Substitutions in a minibinder against an Enterococcus MucBP domain-containing protein

The target is a MucBP domain-containing protein from Enterococcus.

Target sequence: NAHGIFSEDPQEVIYVYDRSDAAPVTVKYEDAEGNQLSEPTILSGKVGLPYESEPKEIPGWYVPEMPSNVSGTFTEEAQEVVYVYDRSDAAPVTVKYEDDKGNQLSEPTILSGKIGLPYESEPKEIHGWYVPETPSNA

Starting binder sequence: SEELAEELREIYREGPFHVVRDAELRQRTYALYAKVARLIAQGAPEEEIRRALEEFREWAERVAAALQ

The predicted pose of the binder on its target:
Amino acid sequence: NAHGIFSEDPQEVIYVYDRSDAAPVTVKYEDAEGNQLSEPTILSGKVGLPYESEPKEIPGWYVPEMPSNVSGTFTEEAQEVVYVYDRSDAAPVTVKYEDDKGNQLSEPTILSGKIGLPYESEPKEIHGWYVPETPSNA
Amino acid sequence: SEELAEELREIYREGPFHVVRDAELRQRTYALYAKVARLIAQGAPEEEIRRALEEFREWAERVAAALQ
Repeated sequence: NAHGIFSEDPQEVIYVYDRSDAAPVTVKYEDAEGNQLSEPTILSGKVGLPYESEPKEIPGWYVPEMPSNVSGTFTEEAQEVVYVYDRSDAAPVTVKYEDDKGNQLSEPTILSGKIGLPYESEPKEIHGWYVPETPSNA
Repeated sequence: SEELAEELREIYREGPFHVVRDAELRQRTYALYAKVARLIAQGAPEEEIRRALEEFREWAERVAAALQ
């Protein structure tokens, strides 16, 4: 009740409040160039209550540095949490130099790289030997 | 506090997670990180935050050992 009549007895007027709906928090998952790697997540809540986000598991990718606003508070303003991904380190590629019986002719070369990126290799110049066919994954 | 938040970021950054390919290890890492971040954001007692930070540091060490 917003009105009444004064009397000899004490009276109370009690207004009971609830929290307003907050603006959304949009969680994005991007590479370092800003390309989308996965669909955004939309977080909804009430003004003043906490939100939490987390990165998505994306095979071959990882987050080198977490955003400062991984967690926070819902407000009346729209908010954005951006997870920026980089490619994970790949397993090494071993380039071997062997005769047709599998005997080592020279020390292997180890190639390092990132998952999903290309590598190339070249034969070694080994006196007295030649490569009749380039491997398909050279 | 900001000091505890920076410590969390440092443990993550310096940990082995850039070479982790296993989805379950990565998911667990994200969950433990989020736990600490939540406690910091909620203003939990410093002792509670530090226990969670140590749990995360121990996890980082276990992951590094598993990759050996």

Structures and effects alike are computed rather than measured, with each effect resting on how a structure prediction model scores the interface.

1. R38Q, in the binder's second helix, scores about level with the starting design. Glutamine removes a positive charge while keeping the position polar. The model cannot place the binder reliably on the target with either residue, so there are no contacts to compare, and the starting design remains the current lead.

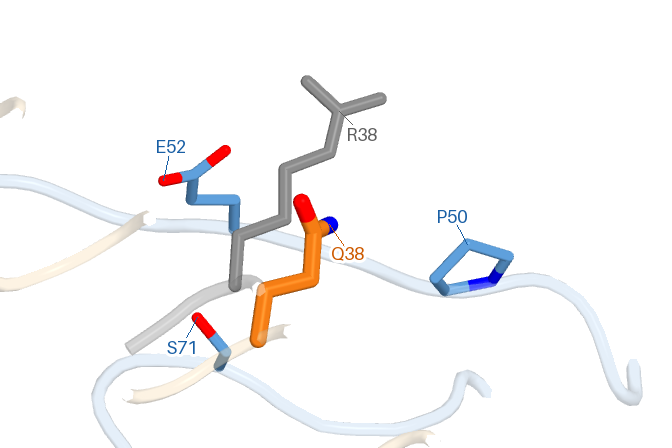
R38Q with target residues P50, E52 and S71, showing the old side chain in gray, the new one in orange and the target's residues in blue. Only one of the repeated predictions is pictured each time, with dashes for its possible hydrogen bonds; some don't hold up in repeat predictions, and the text doesn't count them.

2. R26Q makes the same exchange earlier in the second helix, and the predicted effect is neutral. The binder's position on the target is uncertain both before and after the loss of this charge, so the tie says little about what arginine could contribute to a settled interface. R26 stays.

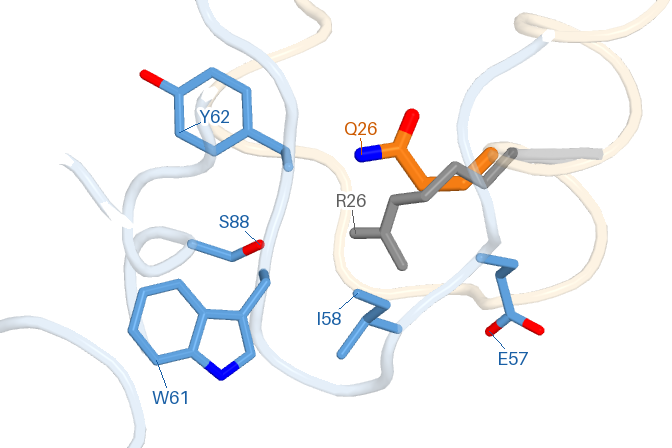
R26Q with target residues E57, I58, W61, Y62 and S88.

3. Y12R, in the first helix, comes out behind the current lead in the prediction. An aromatic ring gives way to a flexible, positively charged side chain. Neither design has a dependable binding mode, so contacts cannot explain the decline, and the substitution is dropped.

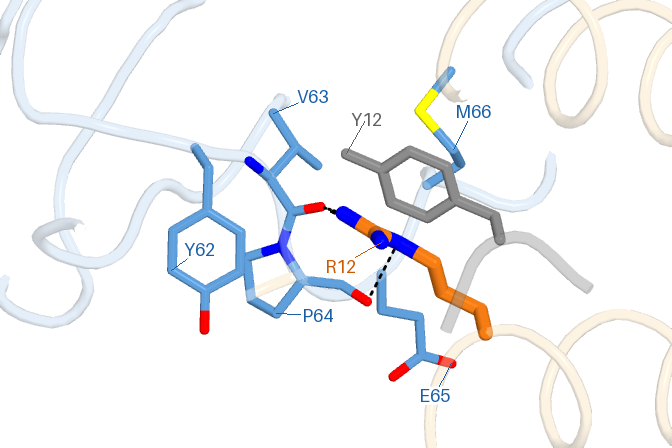
Y12R with the target stretch from Y62 to M66.

4. With Y12F, the candidate is predicted to bind about as well as the current lead. Phenylalanine keeps the ring and lacks only the hydroxyl. Set beside the arginine result, this may reflect a preference for an aromatic residue, although the binder's placement is still unresolved. Y12 is retained.

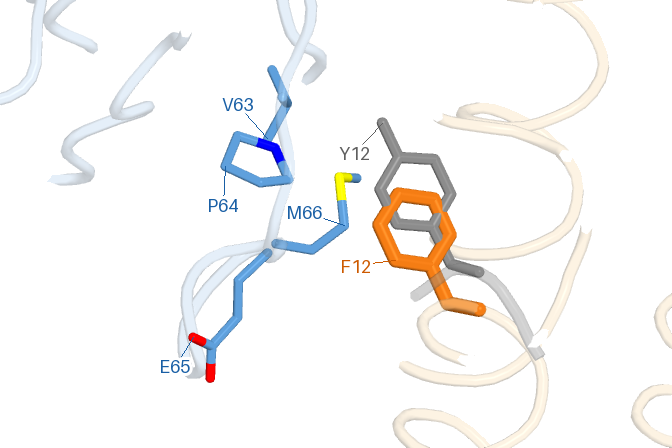
Y12F with target residues V63, P64, E65 and M66.

5. R38K leaves the prediction essentially unchanged. Whereas the arginine design cannot be placed with confidence, the lysine is modelled against target E52 and forms a salt bridge with it. Opposite charges make this a reasonable pairing, but arginine is also positive, which may be why the exchange offers no advantage. The current lead keeps R38.

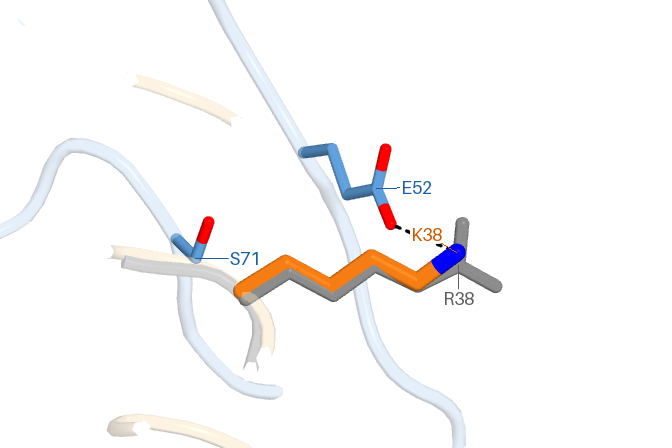
R38K with target residues E52 and S71.

6. Y12L in the first helix and Y33W in the second together score below the current lead. One tyrosine becomes a smaller aliphatic residue and the other a bulkier aromatic one. There is no reliable arrangement to interpret before or after, and the decline cannot be assigned to either substitution alone. Neither is kept.

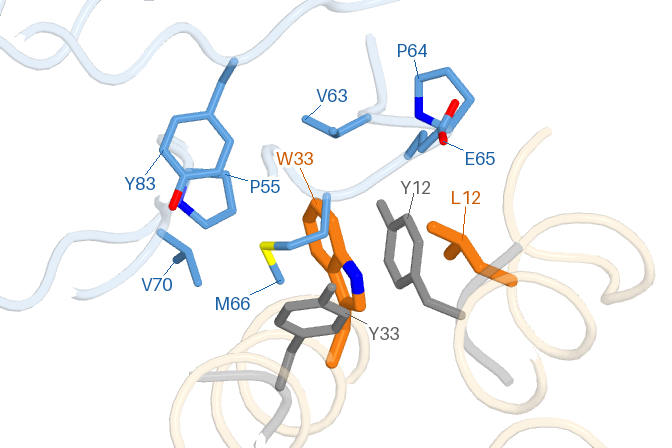
Y12L and Y33W with target residues including P55, V63, M66, V70 and Y83.

7. G15I and F17W, both in the loop between the binder's helices, come out ahead in the prediction. The previously uncertain binder now has a defined position, with W17 resting against target Y62 and I15 making no consistent contact with the target. The broad tryptophan ring may help anchor the loop, while replacing glycine may restrict its motion, but the pair does not separate these effects. This candidate becomes the current lead.

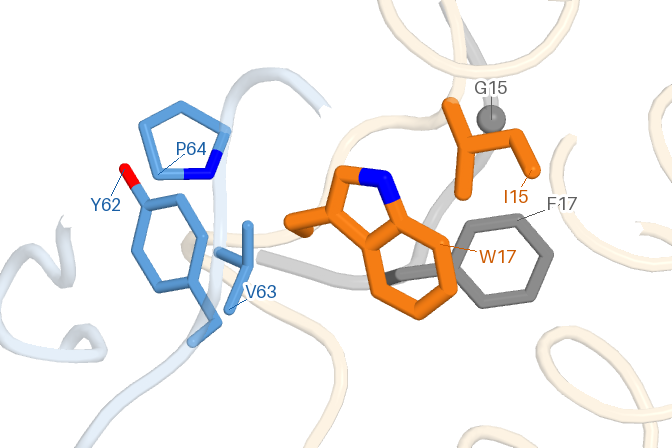
G15I and F17W with target residues Y62, V63 and P64.

8. For R13H, in the first helix, the predicted effect is negative. R13 forms a salt bridge with target E65, whereas the shorter, mostly uncharged histidine only lies against it. Binder Y12 also loses contact with target P64 and E65, and binder Y30 with target M66. New hydrogen bonds, from binder H18 to target D89 and from binder R26 to the backbone of target W61, apparently do not compensate. R13 is retained.

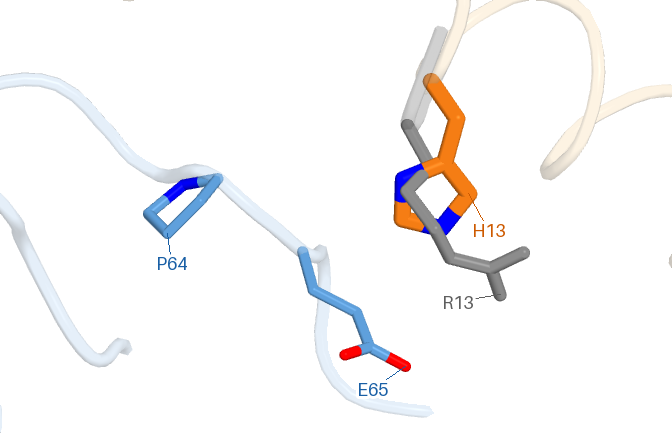
R13H with target residues P64 and E65.

9. The Y33L candidate is predicted to bind worse than the current lead. Both residues touch target M66 from the second helix, but contacts shift elsewhere. Binder Y12 comes away from target P64 and E65, while binder Q27 and Y30 pick up target E57 and K56, respectively. The larger tyrosine may hold the helices in a more favorable position over the target, and it stays.

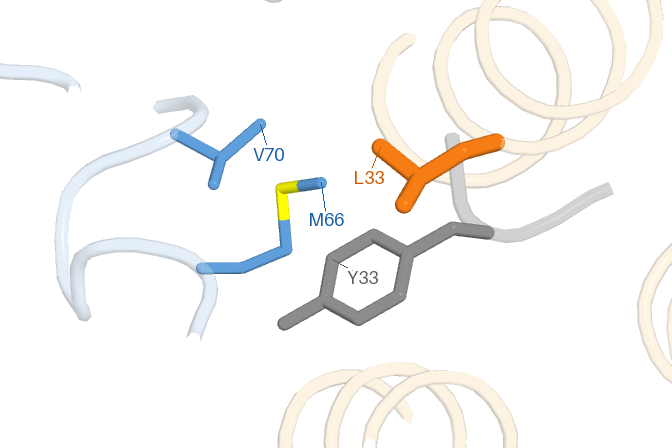
Y33L with target residues M66 and V70.

10. W17L, in the loop, scores above the current lead. Leucine maintains the contact with target Y62, and binder Y30 now meets target V63 and hydrogen-bonds to its backbone. Binder Y12 gives up its packing against that valine, as does binder H18 against target D89. A plausible reading is that the smaller side chain still covers the target's tyrosine while letting the second helix seat better. L17 is carried forward with I15.

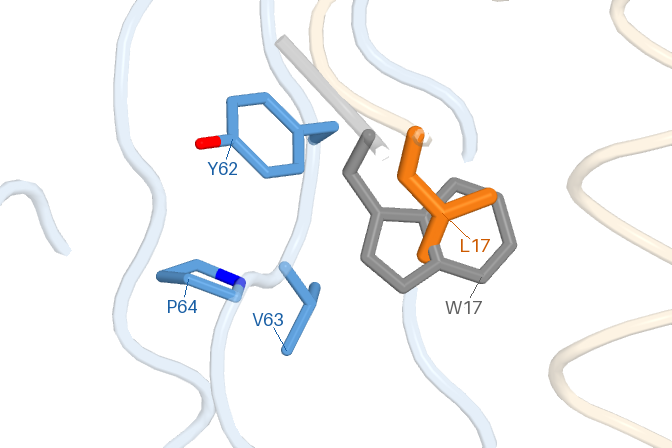
W17L with target residues Y62, V63 and P64.

11. L17R comes out far behind in the prediction. Arginine still lies against target Y62 and even adds a hydrogen bond to it, but brings a positive charge close to target K114. The neighboring loop contacts also rearrange: binder H18 loses target Y62 and its backbone hydrogen bond with target D89, and binder V19 loses D89, while binder V20 and R21 take up contacts there. Charge repulsion and a displaced loop could both contribute. The current lead keeps L17.

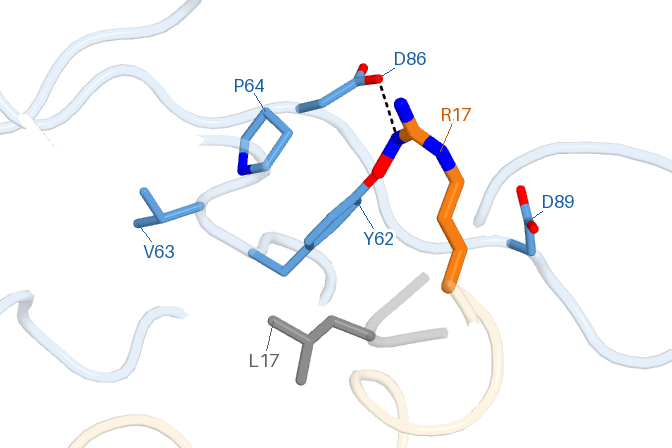
L17R with target residues Y62, V63, P64, D86 and D89.

12. L17I has a strongly negative predicted effect. Isoleucine contacts target Y62 as leucine does, and the only contact lost is between binder Y12 and target P64, which hardly explains so large a decline. Because the two side chains match in size and are both hydrophobic, shape is a possible cause: isoleucine branches next to the backbone and may fit this loop poorly. Leucine stays.

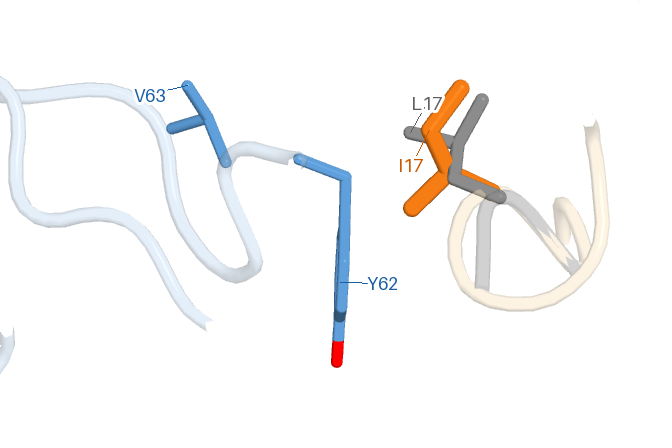
L17I with target residues Y62 and V63.

13. With A34P, in the second helix, the candidate is predicted to bind better. Alanine only grazes target V70, whereas proline sits against target E52, S53 and E54, and its backbone hydrogen-bonds to target S71. Binder R26, Y30 and Y33 gain contacts with target Y62, K56 and V70, respectively, although binder Y12 leaves target P64 and binder Y30 leaves target M66. Proline usually disrupts a helix, but here its compact ring, or a bend it introduces, may improve the fit. This candidate becomes the current lead.

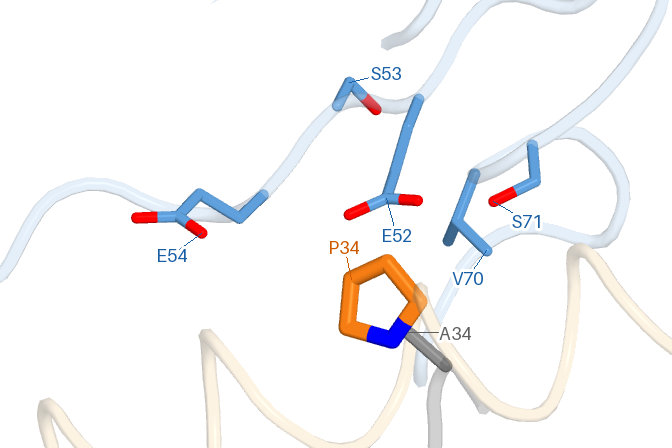
A34P with target residues E52, S53, E54, V70 and S71.

14. Y12F in the first helix, combined with Q42M in the second, scores below the current lead. F12 remains against target E65 and M66 but lacks the hydrogen bond that Y12 makes to the backbone of target V63. Q42 only brushes target P50, and M42 has no persistent target contact. The missing hydroxyl is a plausible cause, though Q42M cannot be excluded. Y12F alone is neutral in candidate 4, perhaps because that binder has no settled interface. Neither substitution is kept.

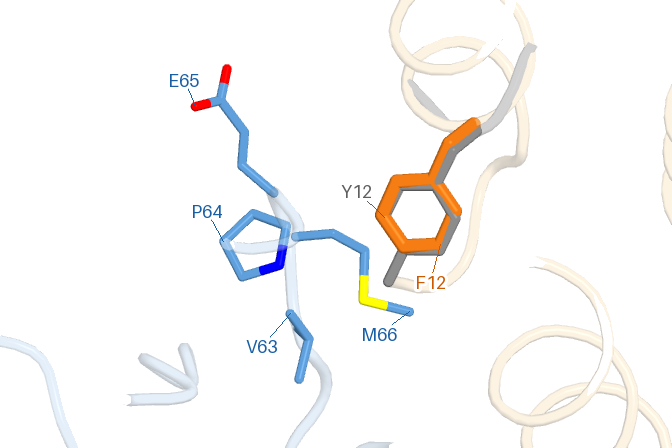
Y12F with target residues V63, P64, E65 and M66.

15. Y30F, in the second helix, falls behind the current lead in the prediction. The ring still lies along target P55 and K56 and now reaches E57, but it loses both the contact with target V63 and the hydrogen bond to its backbone. Binder Y12 and R26 also lose target E65 and Y62, respectively. Since only the hydroxyl is removed, its hydrogen bond probably helps position the helix. Y30 is retained.

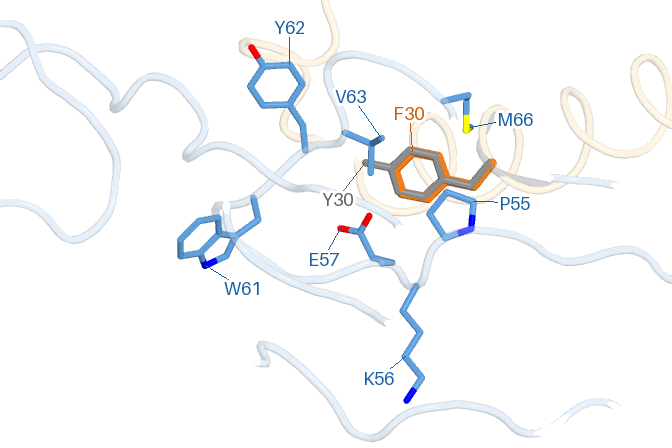
Y30F with target residues including P55, K56, E57 and V63.

16. The candidate carrying P34Y and K35R, adjacent in the second helix, is predicted to bind far worse. Y34 touches target E54, P55 and V70 and hydrogen-bonds to target Y83, but gives up proline's contacts with E52, S53 and S71. R35 has no lasting target contact, so the salt bridge from K35 to target E52 disappears. Binder R26, Y30 and Y33 also lose some packing. The bulky tyrosine may displace the helix, but its effect cannot be separated from that of K35R. Both are dropped.

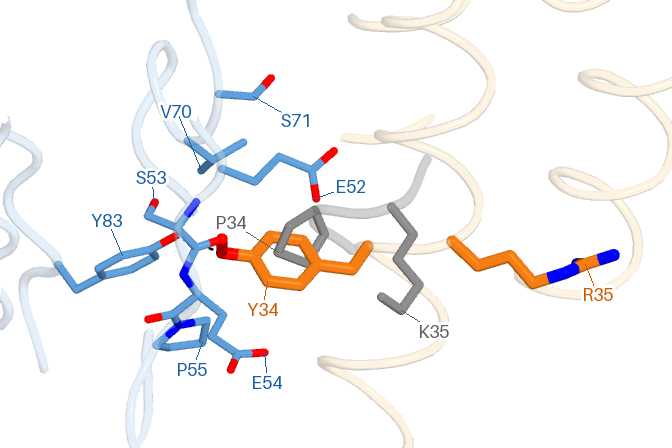
P34Y and K35R with target residues including E52, E54, P55, V70 and Y83.

17. A23P and A37S, both in the second helix, score about the same as the current lead. Proline touches target E57 just as alanine does, and serine, like the alanine it replaces, makes only glancing contact with target V70 and S71. The backbone hydrogen bond between binder P34 and target S71 is lost without an evident penalty, suggesting that it is not essential. The current lead is unchanged.

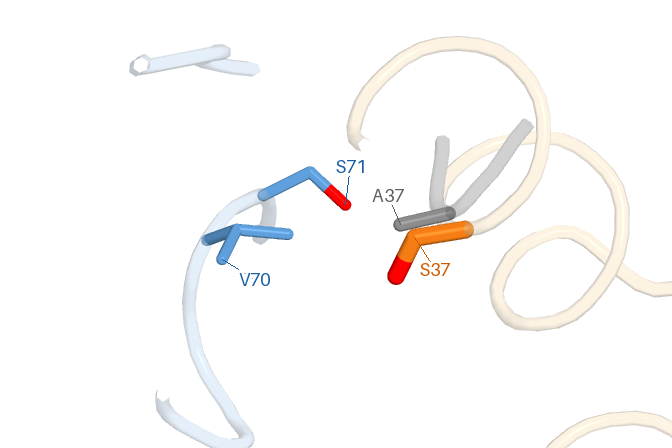
A37S with target residues V70 and S71.

The best design overall is candidate 13, which carries G15I, F17L (reached by way of tryptophan) and A34P. It is predicted to bind far better than the starting design, and its interface is modelled with confidence.

Final binder sequence: SEELAEELREIYREIPLHVVRDAELRQRTYALYPKVARLIAQGAPEEEIRRALEEFREWAERVAAALQ

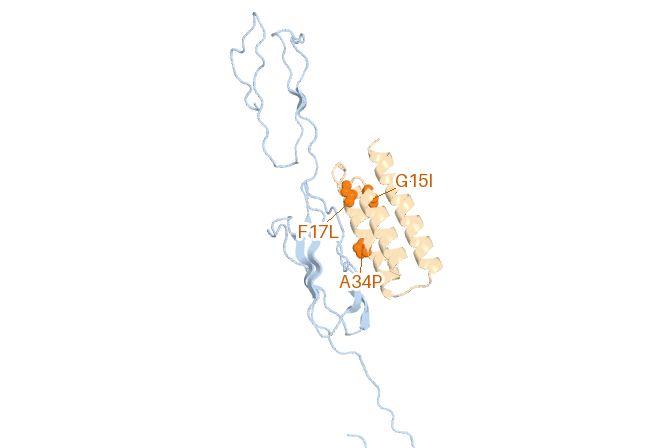
The whole final complex, with the target in pale blue, the binder in pale orange and the side chains that differ from the start as orange spheres.

The predictions favor a binder that covers the target loop from Y62 to M66 with hydrophobic and aromatic side chains while hydrogen-bonding to its backbone. At binder position 17, facing target Y62, leucine is preferred over tryptophan and strongly preferred over isoleucine or arginine. Tyrosines at binder positions 12 and 30 both bond to the backbone of target V63, with the clearer evidence for the hydroxyl at position 30. At position 33, which meets target M66 and V70, tyrosine is favored over leucine. The compact proline at position 34 extends the interface to target E52, S53 and E54. I15 is part of the favored design, but its own contribution is unknown.

Around this center, the modelled interface pairs positive side chains with the target's acidic residues: binder K35 and R38 with E52, and binder R26 with E57. Arginine is also preferred to histidine at position 13, near target E65. In the binder's loop, H18 and R21 hydrogen-bond to the target backbone at D89, and R21 also to A90. The predictions argue against a positive charge or isoleucine's early branching at position 17, removal of the Y30 hydroxyl, and the combination of a bulky residue at 34 with arginine in place of K35.